Changing a minibinder against a PTS EIIB type-4 domain

The target, from a Coriobacteriaceae PTS EIIB type-4 domain-containing protein: MVELLRVDDRLLHGQVAYAWSKSLPINLIVIANDEVSQDKTAKATFALAKPAGMNLVISTIKKTIAFLGSEKARNYRALVLVNNLDDAAAIARSTEGISAINVGGMRECDGSKRYLPAVCLTPHDTEVIAALSHEGYEVYAQQVPSDTKTNLAGLLG

The starting minibinder, 94 residues long: SRLFEGFTERERELLERLLDYKRRGREREFARTFKELLEVEGVRDGSDKQYQYVADVLSGMPAEAIVAFYRVSKNTDLPKALEKVAKYLEEIKN

The target site has a helical, largely nonpolar surface, including T41, A44, T45, F46, L48 and A49, and loops carrying R10, D39 and R107. The binder meets it mainly with helices 3 and 5. All structures and binding effects here are computed predictions, not measurements. Each step changes the binder and is compared with the parent sequence, the best design up to that point.

Q: In step 1, what does V57I/L78F do?

A: The pair is expected to hurt greatly. Binder V57, on helix 3, rests against target T45, F46, L48 and A49, while binder L78, on helix 5, meets target T41. With both enlarged, no reliable complex is predicted. Crowding is plausible, but neither change can be singled out.

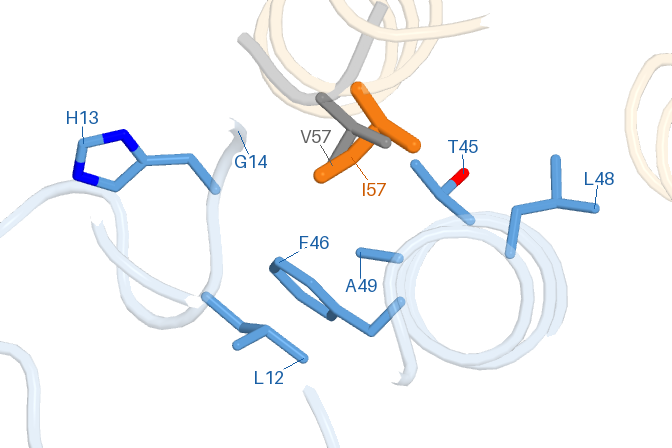
V57I near target T45, F46, L48 and A49, with the old side chain gray, the new one orange and target residues blue. Only one of the repeated predictions is pictured each time, with dashes for its possible hydrogen bonds; a bond that most other predictions lack is treated as absent in the text.

Q: How does Y53T fare in step 2?

A: It is predicted to diminish binding sharply. The tyrosine on binder helix 3 lies against target V36, A42 and F46. The variant has no dependable placement, probably because threonine is too short to cover that nonpolar patch.

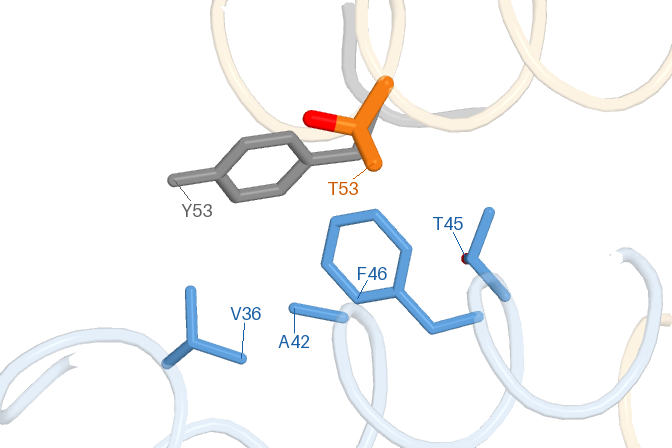
Y53T beside target V36, A42, T45 and F46.

Q: Step 3 tries V57A/K93E. What follows?

A: This is predicted to be very harmful. Binder A57 only grazes target T45 and A49, and binder D56 loses target R10 and R107. On helix 5, E93 gives up the lysine's faint contact with target K50. An underfilled position 57 seems the likelier cause, though it is not tested alone.

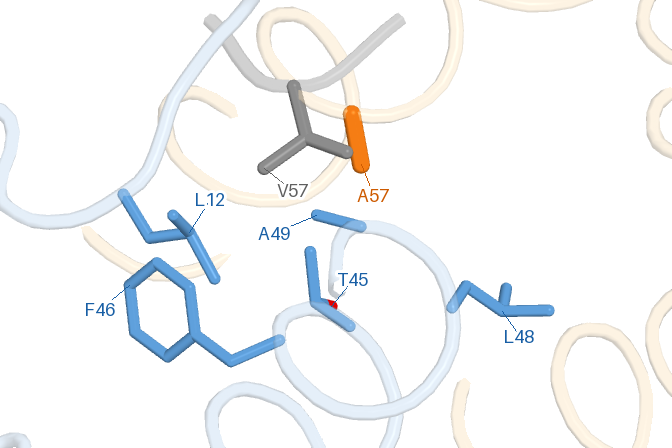
V57A with target T45, F46, L48 and A49.

Q: What about R28Q/V57F in step 4?

A: These changes are expected to hurt badly. Binder R28, on helix 2, has no lasting target contact to lose, and the variant cannot be placed with confidence. A phenylalanine ring may be too large for the valine's seat by target T45 and F46.

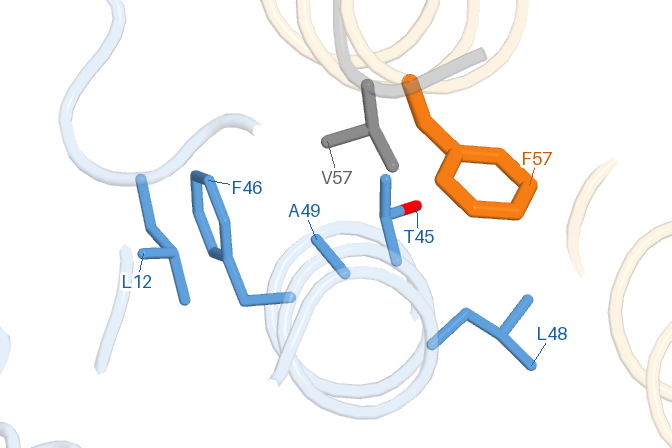
V57F facing target L12, T45, F46 and A49.

Q: Step 5 makes Y53V/D56W. What is the effect?

A: The pair is predicted to diminish binding severely. It removes both the ring against target F46 and binder D56's salt bridge with target R107. No convincing complex emerges, and either loss, or tryptophan's bulk, could be responsible.

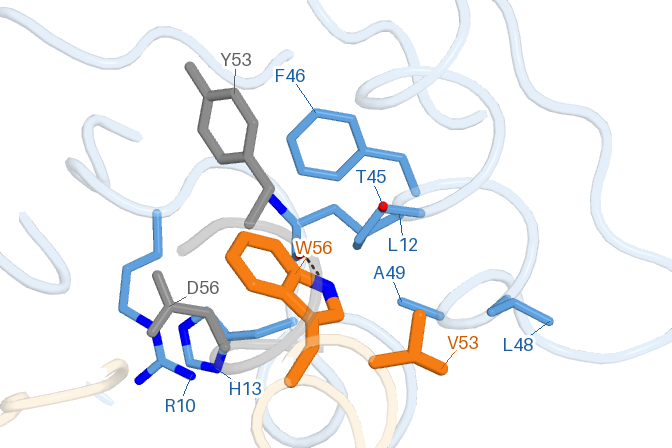
Y53V/D56W with target R10, L12, T45 and F46.

Q: What happens with P79L in step 6?

A: It is predicted to be strongly harmful. The proline on binder helix 5 only brushes target T41, yet with leucine the binding arrangement becomes uncertain. The contacts do not explain this.

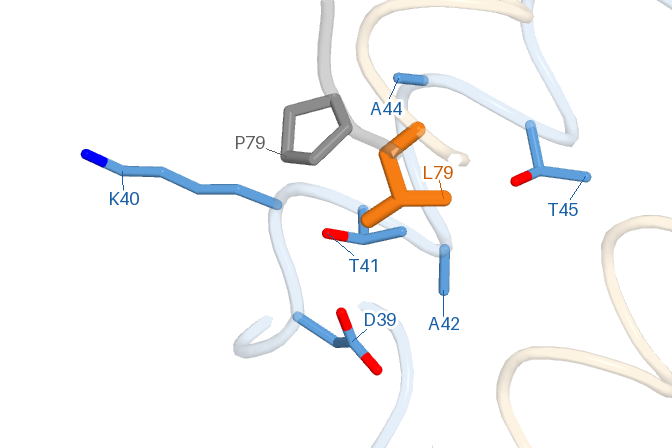
P79L laid onto the parent sequence's pose, near target K40, T41 and A44.

Q: How does step 7, L78S, turn out?

A: It is expected to hurt a great deal. Binder L78 leans on target T41, and the serine variant finds no trustworthy fit. A small polar side chain probably cannot replace leucine's nonpolar packing.

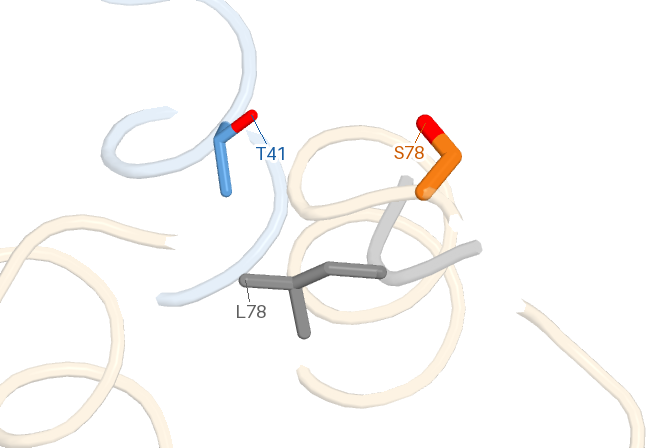
L78S overlaid on the parent sequence's pose, beside target T41.

Q: Step 8 introduces V54L/L82I. What results?

A: Together they are predicted to boost binding, and both enter the parent sequence. On binder helix 3, L54 keeps the valine's contact with target T45. On helix 5, I82 keeps target A44 and trades T45 for L48. These modest nonpolar changes may fit the target helix more closely, though their separate shares are unknown.

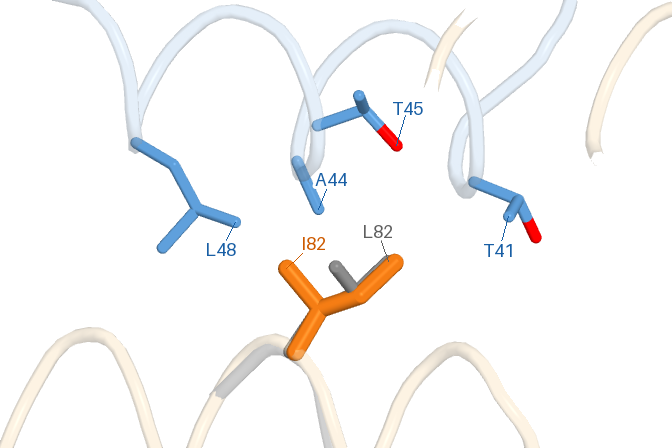
L82I among target T41, A44, T45 and L48.

Q: What does A31Q/S59D do in step 9?

A: The pair is expected to help and is carried forward. Binder S59, on helix 3, hardly reaches target R10, whereas D59 forms a salt bridge with it. On helix 2, Q31 makes a light contact with target R107 that alanine lacked, and binder E27 gains a salt bridge to that arginine. Better charge pairing may outweigh binder I82's loss of target L48.

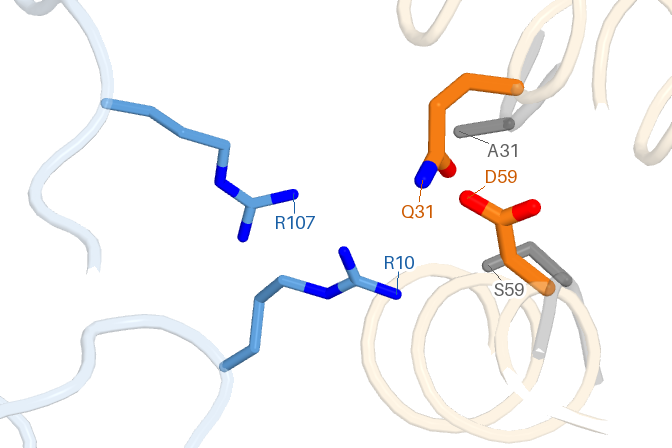
A31Q/S59D with target R10 and R107.

Q: And L58F, in step 10?

A: It is predicted to be helpful and joins the parent sequence. Leucine at this helix 3 position has no consistent target contact, but phenylalanine settles against target L48. The larger ring probably buries more of that nonpolar side chain.

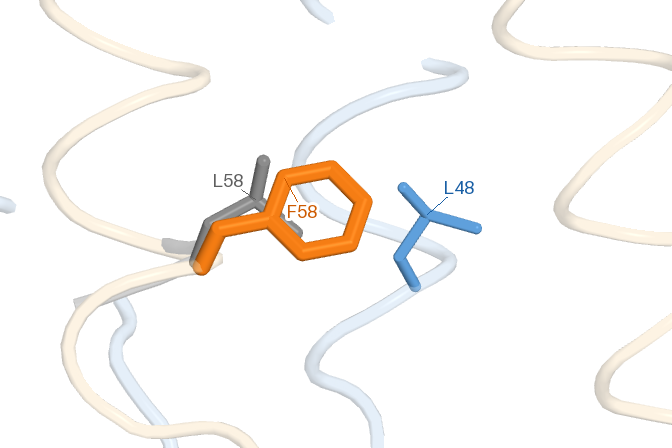
L58F beside target L48.

Q: Step 11 tests Q52Y/V57H. How does it fare?

A: It is expected to hurt severely. Binder Q52 only skims target R107, while V57 sits against target T45, F46 and A49. The variant has no reliable placement, perhaps because histidine is too large and polar for that spot, although the tyrosine may contribute.

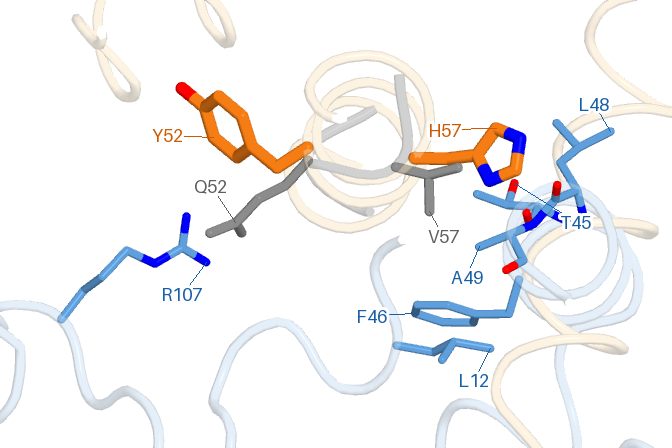
Q52Y/V57H superimposed on the parent sequence's pose, with target T45, F46, A49 and R107.

Q: What comes of Q52R in step 12?

A: It is predicted to be harmless but no real gain, so the parent sequence stays. The arginine on helix 3 drops glutamine's marginal contact with target R107, and binder K49 gains a salt bridge with target E35. Position 52 appears to contribute little.

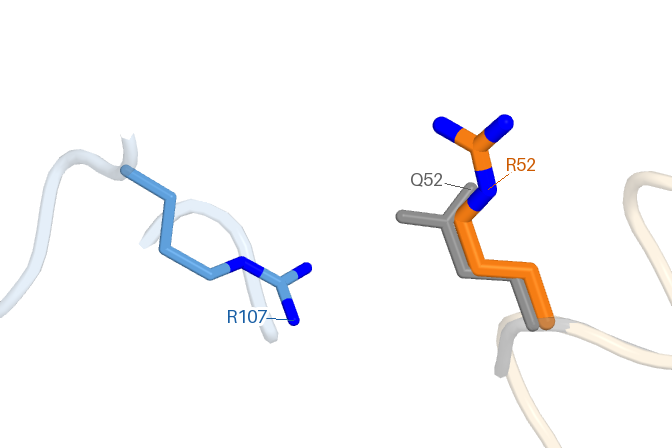
Q52R near target R107.

Q: Step 13 brings E27R/Q50M. What is the outcome?

A: The pair is predicted to diminish binding greatly. Binder E27's salt bridge with target R10 gives way to a positive charge near target R10 and R107. Binder M50 still meets target T41 but loses glutamine's hydrogen bond to target D39, and binder Y53 shifts its contacts. Repulsion and the lost bond are both plausible causes.

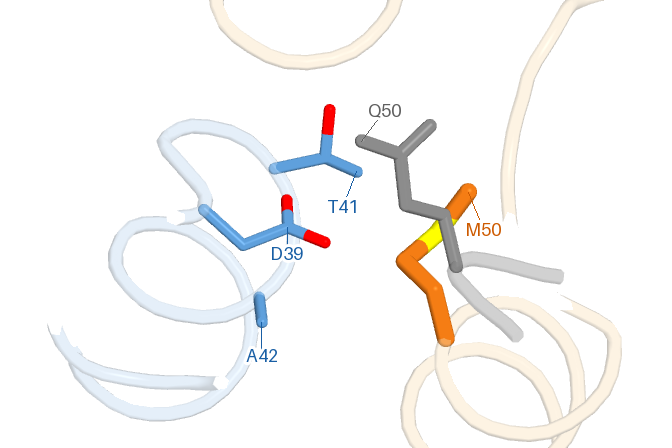
Q50M with target D39, T41 and A42.

Q: How does L54Y/I82V do in step 14?

A: It is predicted to be highly harmful. Binder L54 and I82 rest on target T45 and A44 respectively, and no credible complex is modelled once they change. Tyrosine may crowd the interface, or valine may leave a gap.

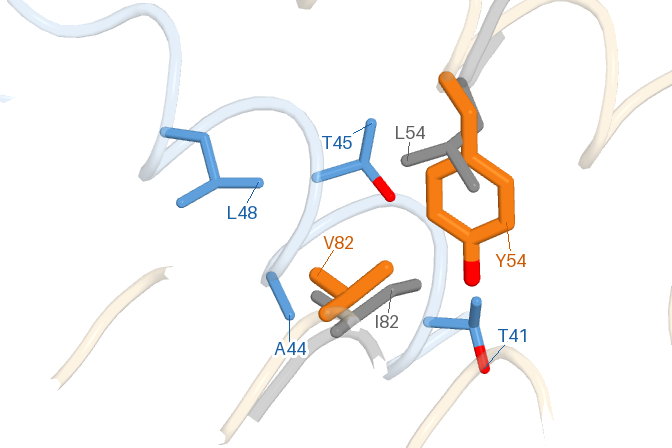
L54Y/I82V near target T41, A44, T45 and L48.

Q: Step 15 tries I82F. What happens?

A: It is expected to hurt substantially. Binder I82 contacts target A44, whereas F82 reaches target T41, A44, T45 and L48. The wider contact does not explain the result, though the ring may strain the fit between helices.

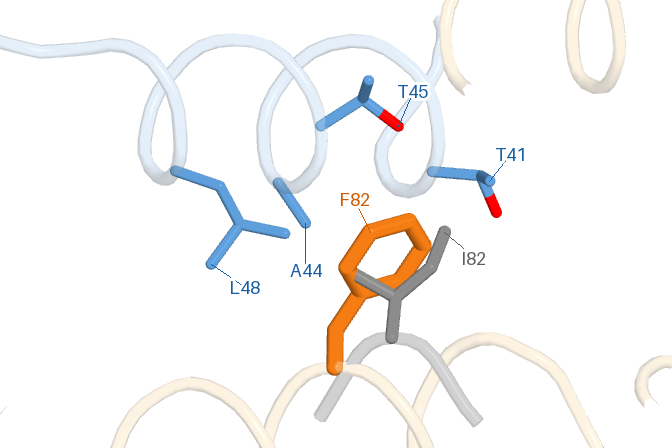
I82F among target T41, A44, T45 and L48.

Q: What is the effect of M61I/L78I in step 16?

A: The pair is predicted to diminish binding. Binder M61, in a loop, lies against target L48, and binder L78 against target T41; the isoleucines scarcely reach either. Branching near the backbone probably costs packing, which new polar contacts with target R10 and E35 do not appear to repay.

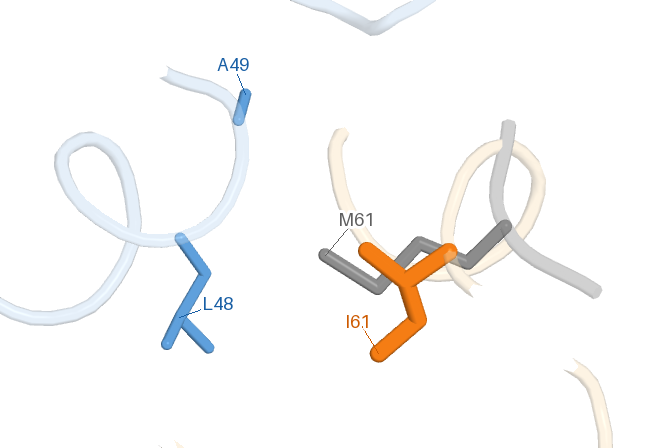
M61I beside target L48 and A49.

Q: Step 17 makes R44T/P79L. What follows?

A: This is predicted to boost binding, and both changes are kept. Binder loop position 44 has no stable target contact before or after. Binder L79 replaces proline's faint touch on target T41 with packing against target K40, and binder Y53 gains target L11. Since P79L alone is predicted to be strongly harmful in step 6, its effect may depend on R44T or on the changes adopted since.

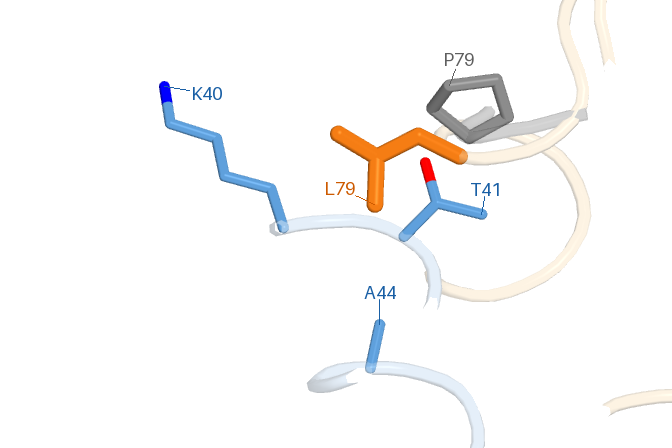
P79L with target K40, T41 and A44.

The best design overall carries A31Q/R44T/V54L/L58F/S59D/P79L/L82I, which together are predicted to boost binding greatly over the start.

Its sequence: SRLFEGFTERERELLERLLDYKRRGREREFQRTFKELLEVEGVTDGSDKQYQYLADVFDGMPAEAIVAFYRVSKNTDLLKAIEKVAKYLEEIKN

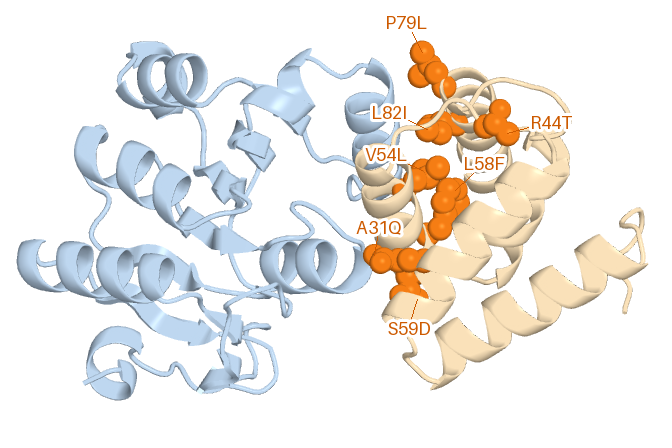
The final complex, with the target pale blue, the binder pale orange and side chains that differ from the start as orange spheres.

Against the target's helical surface, the predictions favor closely fitted nonpolar side chains. On binder helix 3, that means aromatic Y53 against target L11, V36 and F46, leucine at 54 against target T45, and compact V57 against target T45, F46 and A49. Binder F58, M61, I82 and V85 gather around target L48, while binder L78 covers target T41 and, in the final background, binder L79 meets target K40.

Near the target's loops, they favor a hydrogen-bonding Q50 for target D39, and acidic E27 and D56 for target R10 and R107. Binder D59 may add to this, although its salt bridge is absent from the final model. They disfavor shrinking binder positions 53 or 78 and placing a ring at 82. From paired changes only, they also argue against replacing binder V57 with anything smaller, larger or polar, and against a positive charge at binder position 27, facing the target's arginines.